Engineer: The target is a phage Cro-like repressor from Lactobacillus hokkaidonensis, possibly just one domain of it.

Its sequence is: MNVEITKKSINIRYIKQLREKNHLSQTQVSKLIGLTSPDKYNRRENGDFNFQATELQALSQLFNVKMENFFF

The starting design, an 82-residue minibinder, is: SEELEQMRQILLNWAQIIRNYTRQAAALRARGGPADEEEAANIRELANILIGAFRRLYRRYRRRGGDDLDPLEEEVLELARQ

This is the structural model for those sequences.
């Protein structure tokens, strides 16, 4: 069995698609996942700053998807 | 349809989150401290965001032929009044 540790990238496009499909603004999701401003959420969706683990967990709860689905 | 079932699951999920927020805000208001009241108001804002999203998706669900969640929508509207 080949067990290895790999560094996966965050699938930002998928997160954006989930938000838009559910008709939520960046401002609304920012508040729901505990970010202090929509500017911080925008930086994450643009790839300027990484979503943090606790933010991905909140997105998992909000969209009812498994946290591992946020990585490719 | 698969899309209608996906809408149904999202509506059920958001209703549960709205219930949890409402319960949490009520517990904080029962404690009654100034910090508790401020946190309850913040949680109410989060509930209101999801209530709005729920109602928009519910209208789409009904237009697409979903007819089994009217009692859920009634519950969400009652939670909105608390």
């Amino acid at each position: 069995m080949n067990v290895e540790i790999t560094k996966k990238s965050i699938n930002i496009r998928y997160i954006k698609q989930l938000r838009e499909k559910n008709h939520l603004s960046q401002t609304q999701v920012s508040k729901l996942i505990g970010l202090t401003s929509p500017d911080k959420y925008n930086r994450r969706e643009n790839g300027d700053f990484n979503f943090q683990a606790t933010e991905l967990q909140a997105l998992s709860q909000l969209f009812n998807v498994k946290m591992e689905n946020f990585f490719f | 349809s698969e899309e209608l079932e996906q809408m149904r699951q999202i509506l059920l999920n958001w209703a549960q989150i709205i219930r949890n927020y409402t319960r949490q805000a009520a517990a904080l208001r029962a404690r009654g401290g100034p910090a508790d009241e401020e946190e309850a108001a913040n949680i109410r804002e989060l509930a209101n965001i999801l209530i709005g999203a729920f109602r928009r998706l519910y209208r789409r669900y009904r237009r697409r032929g979903g007819d089994d969640l009217d009692p859920l929508e009634e519950e969400v509207l009652e939670l909105a009044r608390q």

What is the site like?

Analyst: It is mostly helical. The target offers hydrophobic side chains at Leu24, Leu32, Leu62 and Phe63, among the polar or charged Lys21, Asn22, His23, Gln28, Lys31, Gln61 and Asn64. All structures and binding changes here are computed predictions, with no laboratory measurement behind them.

Engineer: Take each mutant against the working design, meaning the best so far. What does Ile49Val do in the binder's second helix?

Analyst: It ranks higher and becomes the working design. Valine, one carbon smaller, keeps the target's Gln28 and Leu32 but lets go of Lys31. Elsewhere, binder Trp14 settles against the target's Leu24 and Leu62, and binder Arg60 against His23, while binder Leu46 loses Leu32. The benefit may come from that wider adjustment.

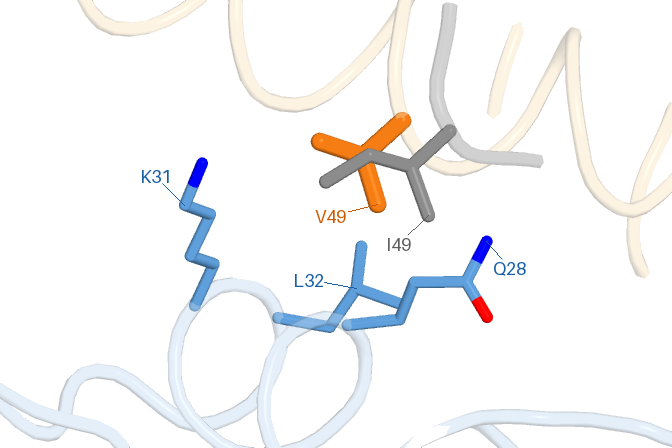
Ile49Val, with the old side chain gray, the new one orange, and target Gln28, Lys31 and Leu32 blue. Each close-up shows one of several predicted models, with close polar atoms joined by dashes; the text follows the consensus of the predictions, so the two can differ.

Engineer: And Leu46Phe, a turn earlier?

Analyst: That is predicted to be strongly deleterious. Leucine rests against target Lys31, whereas phenylalanine only grazes Lys31 and Leu32. Binder Val49 picks up Lys31, but the rigid ring seems a poor fit here.

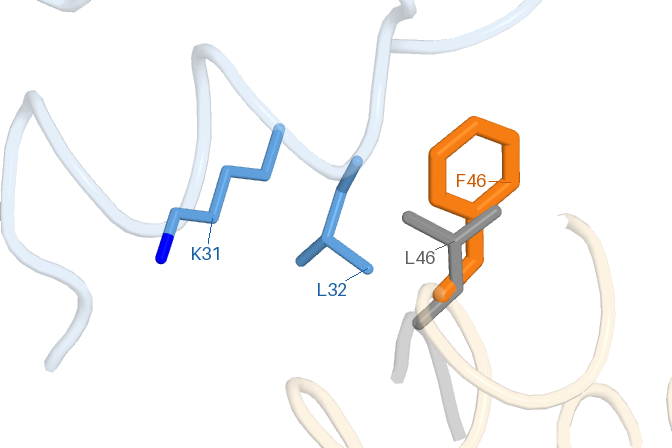
Leu46Phe beside target Lys31 and Leu32.

Engineer: What about Ala53Phe, further along that helix?

Analyst: It ranks far lower. Alanine lies just within reach of the target's Leu24 and Gln28, and the mutant cannot be placed reliably. There may be too little room for a ring.

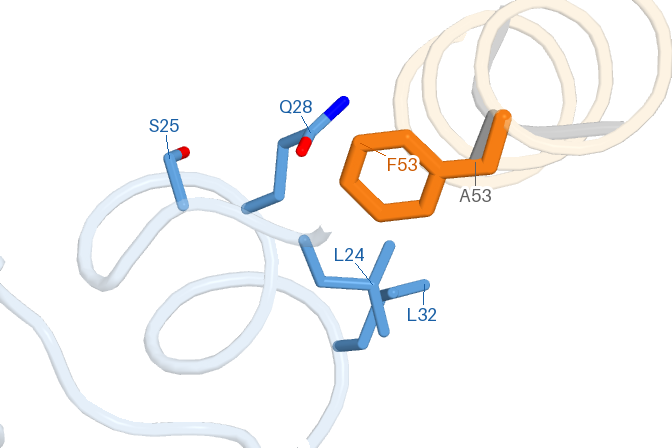
Ala53Phe laid onto the earlier design's pose, with target Leu24, Ser25, Gln28 and Leu32.

Engineer: How does Val49Phe fare?

Analyst: This mutant also ranks far lower. Valine sits against target Gln28 and Leu32, but with phenylalanine the binding arrangement is uncertain, so crowding is only a plausible explanation.

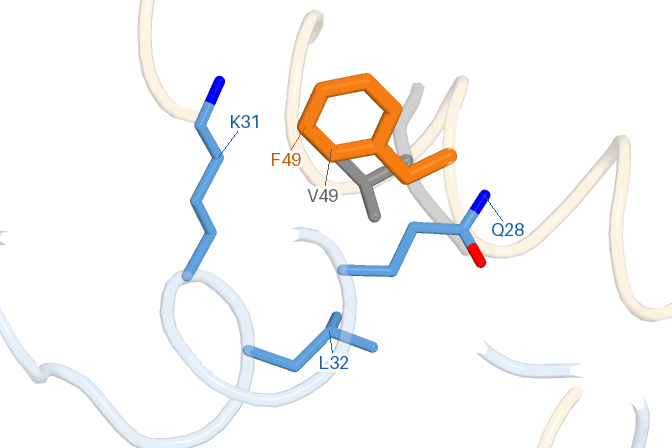
Val49Phe with target Gln28, Lys31 and Leu32.

Engineer: And Val49Gln?

Analyst: It is predicted to be strongly deleterious. Glutamine loses target Leu32 and merely brushes Gln28 and Lys31. A polar amide is probably a poor substitute for a compact hydrocarbon next to a leucine.

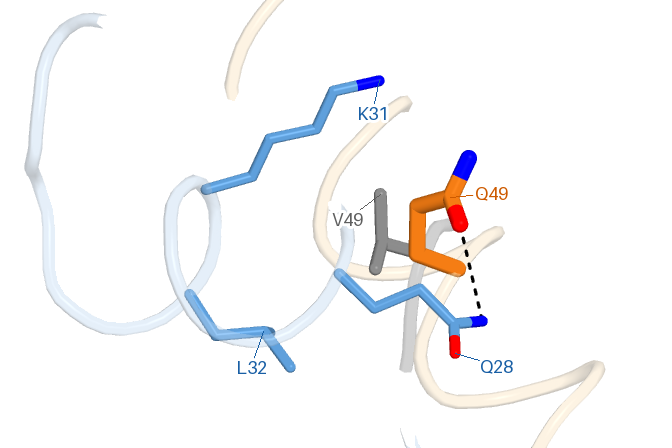
Val49Gln with target Gln28, Lys31 and Leu32.

Engineer: In the first helix, what happens with Ile10Gln?

Analyst: The mutation is predicted to be beneficial and is carried forward. Like isoleucine, glutamine lies against target Phe63, but its amide also hydrogen-bonds to the backbone of Leu62. Binder Leu46 regains target Leu32, and binder Arg56 meets His23 and bonds to the backbone of Asn22. In exchange, binder Gln6 and Asn13 lose their bonds to target Lys21 and Leu62 respectively, and binder Trp14 leaves Leu24. Glutamine seems to suit a spot where exposed backbone borders a hydrophobic side chain.

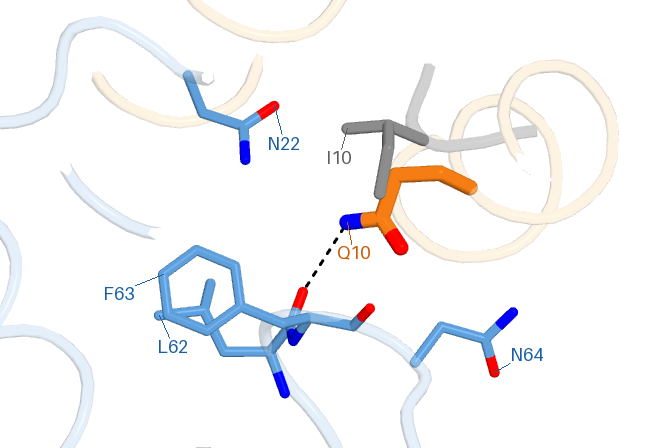
Ile10Gln among target Asn22, Leu62, Phe63 and Asn64.

Engineer: What does Val49Ile do, restoring the starting residue?

Analyst: It ranks higher and joins the working design. Valine by now leans only on target Gln28, while the longer isoleucine reaches Leu32 too, and binder Glu45 gains contact with Lys31. The order of valine and isoleucine has reversed since Gln10 arrived, which suggests that the preferred size depends on how the rest of the binder sits.

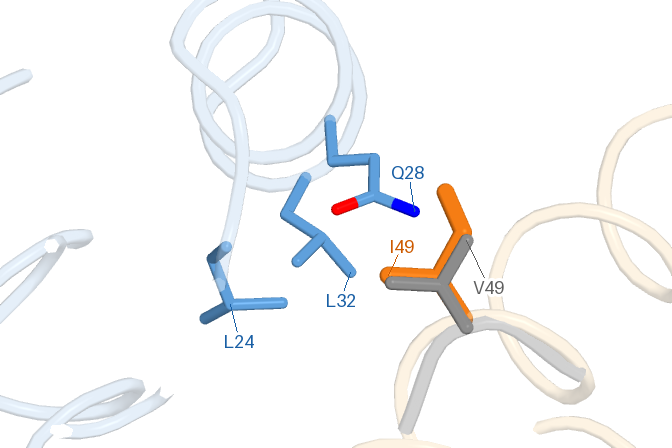
Val49Ile with target Leu24, Gln28 and Leu32.

Engineer: And next door, Leu50Val?

Analyst: The prediction is neutral, so leucine stays. Either side chain contacts target Leu32, and in the mutant binder Tyr21 also closes against it, perhaps making up for the lost bulk.

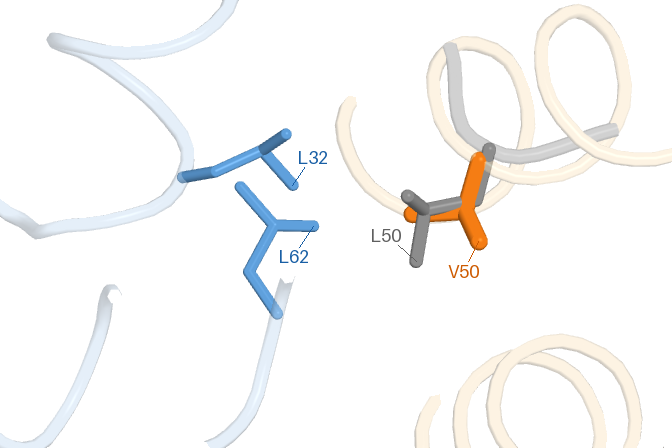
Leu50Val near target Leu32 and Leu62.

Engineer: What about Asn13Ser in the first helix?

Analyst: It ranks about level and is not kept. Asparagine bonds to the backbone of target Gln61 and rests on Asn64, while the shorter serine hardly reaches either. Binder Gln10, whose backbone partner in the working design is now target Phe63, switches to Leu62. The asparagine's contacts appear dispensable in this setting.

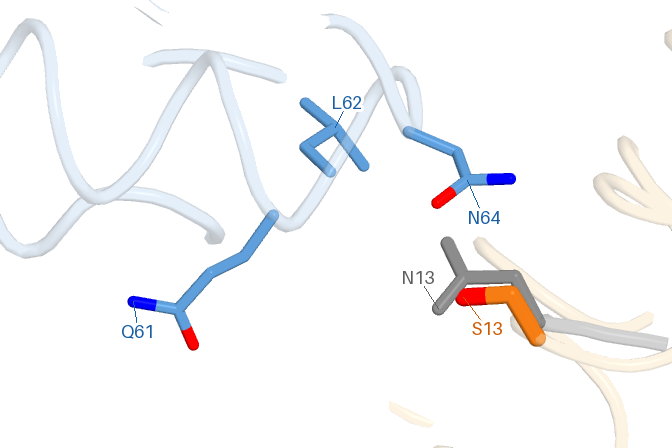
Asn13Ser with target Gln61, Leu62 and Asn64.

Engineer: How does its neighbor respond to Trp14Asn?

Analyst: That mutant ranks lower. Tryptophan lays its ring against target Asn22 and hydrogen-bonds to the backbone of Leu62, and asparagine only skims both. Binder Gln10 moves from target Phe63 to Leu62 and contacts Asn22, and binder Asn13 also bonds to Leu62, but binder Arg56 loses its bond to Asn22. The reshuffle apparently cannot replace a side chain offering both a broad surface and a hydrogen-bond donor.

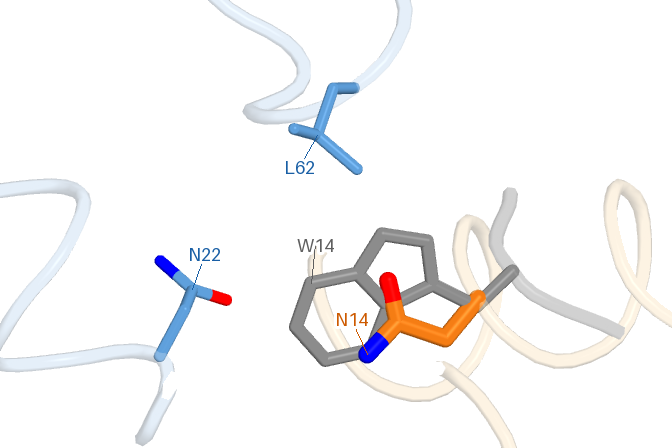
Trp14Asn beside target Asn22 and Leu62.

Engineer: And Ile17Leu, a turn further on?

Analyst: It is predicted to be neutral, and isoleucine remains. Both isomers make only glancing contact with target Gln61, so their branching probably matters little.

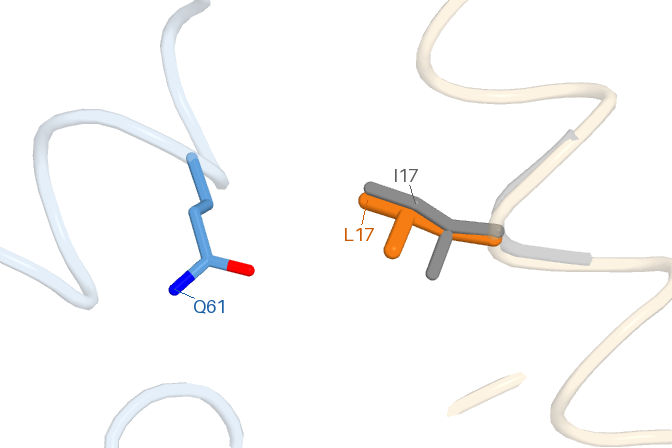
Ile17Leu near target Gln61.

Engineer: Back in the second helix, what does Glu45Phe do?

Analyst: It is predicted to be deleterious. Glutamate lies along target Lys31 and forms a salt bridge with it. Phenylalanine keeps the contact but cannot pair with the charge, a likely reason for the drop. Binder Arg56 also loses its bond to the backbone of target Asn22.

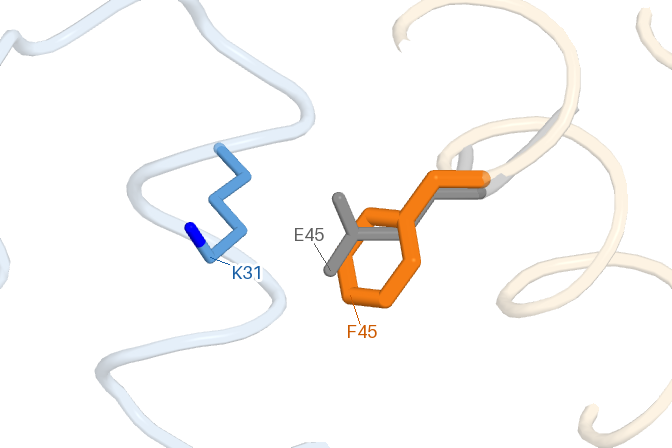
Glu45Phe beside target Lys31.

Engineer: What about Gln9Glu in the first helix?

Analyst: The ranking is essentially unchanged, so glutamine stays. Both residues sit at the fringe of target Asn64, and the added charge finds no new partner.

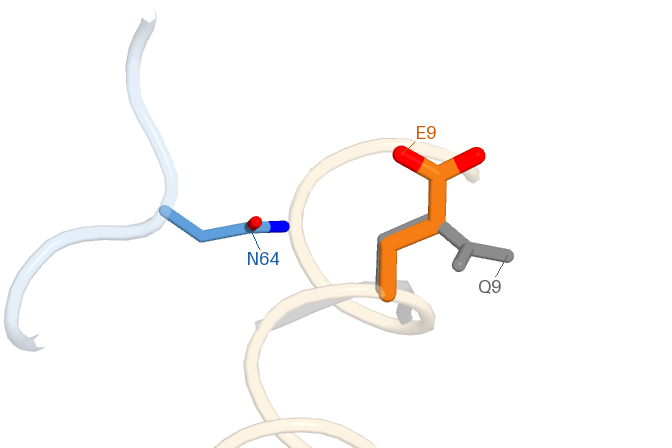
Gln9Glu near target Asn64.

Engineer: And Ile17Pro?

Analyst: It is predicted to be neutral and is not adopted. The faint contact with target Gln61 disappears. Proline usually disrupts a helix, and the contacts do not explain why no penalty appears.

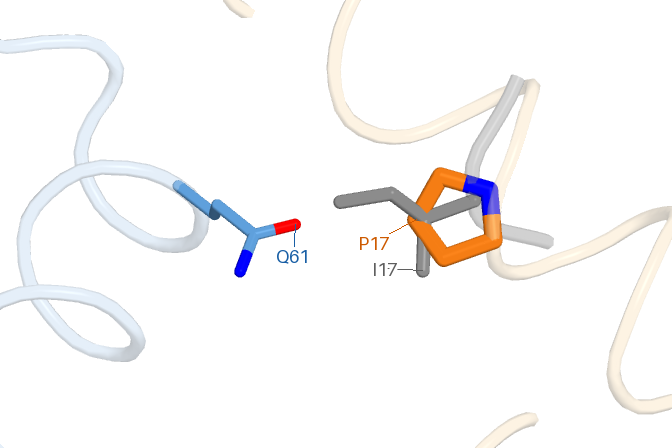
Ile17Pro near target Gln61.

Engineer: What happens with Glu75Ile in the third helix?

Analyst: The mutant ranks about the same, leaving the working design unchanged. Binder Gln10 gains a bond to the backbone of target Leu62, but neither residue at position 75 has a lasting contact with the target, which fits the neutral result.

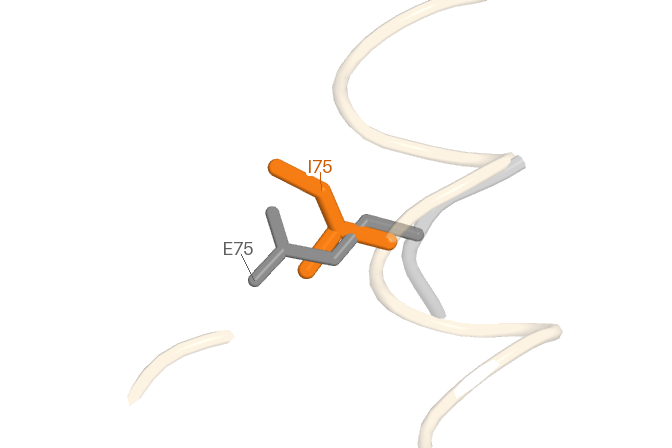
Glu75Ile, with no target residue close enough to be drawn.

Engineer: How does Tyr21Met fare in the first helix?

Analyst: It ranks lower. Tyrosine and methionine both just graze target Leu32, so the contacts offer no explanation.

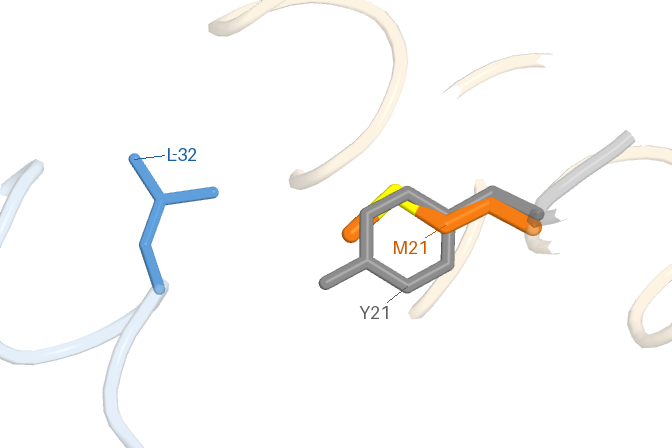
Tyr21Met near target Leu32.

Engineer: And Leu46Ile in the second?

Analyst: That mutation is predicted to be deleterious. Leucine fits against target Lys31 and Leu32, while isoleucine scarcely reaches them, although binder Ile49 picks up Lys31. Since phenylalanine also makes poor contact here, leucine's shape seems to matter beyond its hydrophobicity.

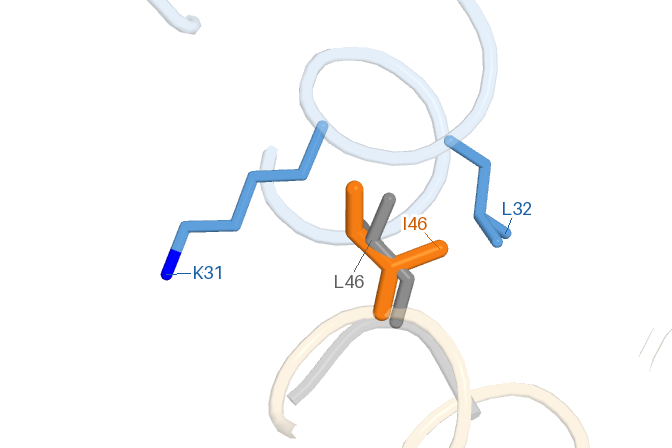
Leu46Ile beside target Lys31 and Leu32.

Engineer: What does Tyr21Trp do?

Analyst: It ranks lower, even though tryptophan makes fuller contact with target Leu32 than tyrosine does. With methionine also disfavored, tyrosine may help support the binder's own helices, but the interface contacts do not establish that.

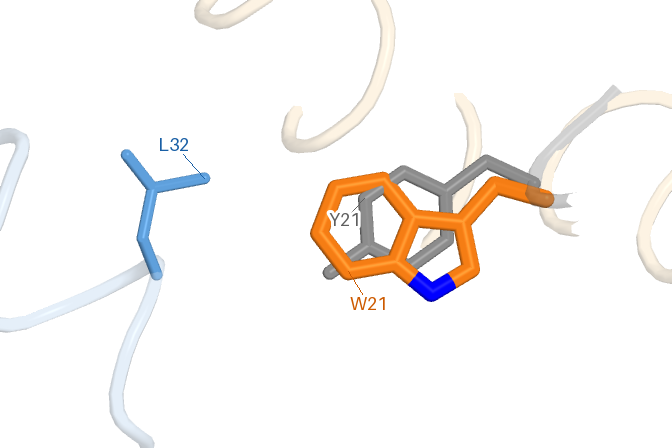
Tyr21Trp near target Leu32.

Engineer: And Asn13Asp?

Analyst: It is predicted to be deleterious. Aspartate hydrogen-bonds to target Asn64 but gives up the backbone of Gln61, and binder Gln10 shifts its bond from target Phe63 to Leu62. Serine loses the same Gln61 bond and causes the same shift at no cost, so the likelier trouble is a negative charge near backbone carbonyls.

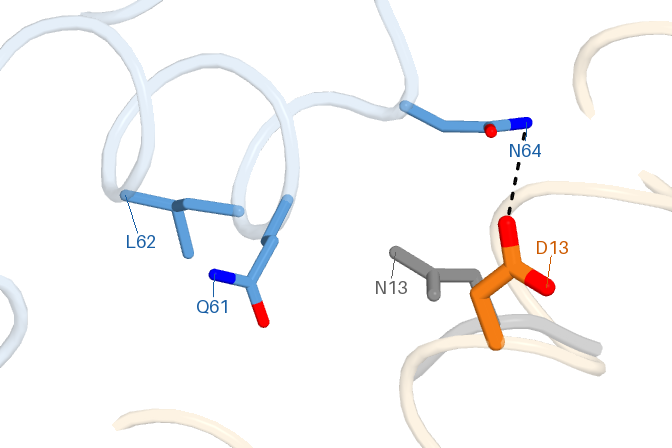
Asn13Asp with target Gln61, Leu62 and Asn64.

Engineer: Which design ranks highest overall?

Analyst: The one carried through Ile49Val, Ile10Gln and Val49Ile. The mutations at position 49 cancel, leaving Ile10Gln as the only difference from the start. It ranks far higher than the starting design, and its interface is predicted with confidence.

Its sequence is: SEELEQMRQQLLNWAQIIRNYTRQAAALRARGGPADEEEAANIRELANILIGAFRRLYRRYRRRGGDDLDPLEEEVLELARQ

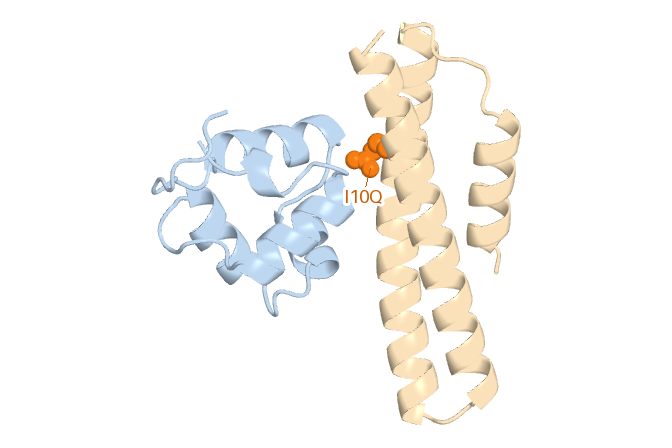
The whole final complex, with the target pale blue, the binder pale orange and the Ile10Gln side chain as orange spheres.

Engineer: So what does this target want from a binder?

Analyst: From the binder's first helix, the predictions favor side chains that combine close contact with hydrogen bonds to the target's backbone: Gln10 to Phe63, and Trp14 to Leu62 with its ring against Asn22. Binder position 13 accepts uncharged asparagine or serine, and position 21 favors tyrosine over methionine or tryptophan.

From the second helix, they favor aliphatic side chains around target Leu32: leucine at 46, isoleucine at 49 when Gln10 is present, and leucine or valine at 50. On either side, binder Glu45 pairs with target Lys31, and binder Arg56, never itself varied, bonds to the backbone of target Asn22 and His23.

Binder positions 9, 17 and 75 tolerate the mutations tried. The predictions argue against phenylalanine at 45, 46, 49 or 53, isoleucine at 46, glutamine at 49, a negative charge at 13, and shrinking Trp14 to asparagine.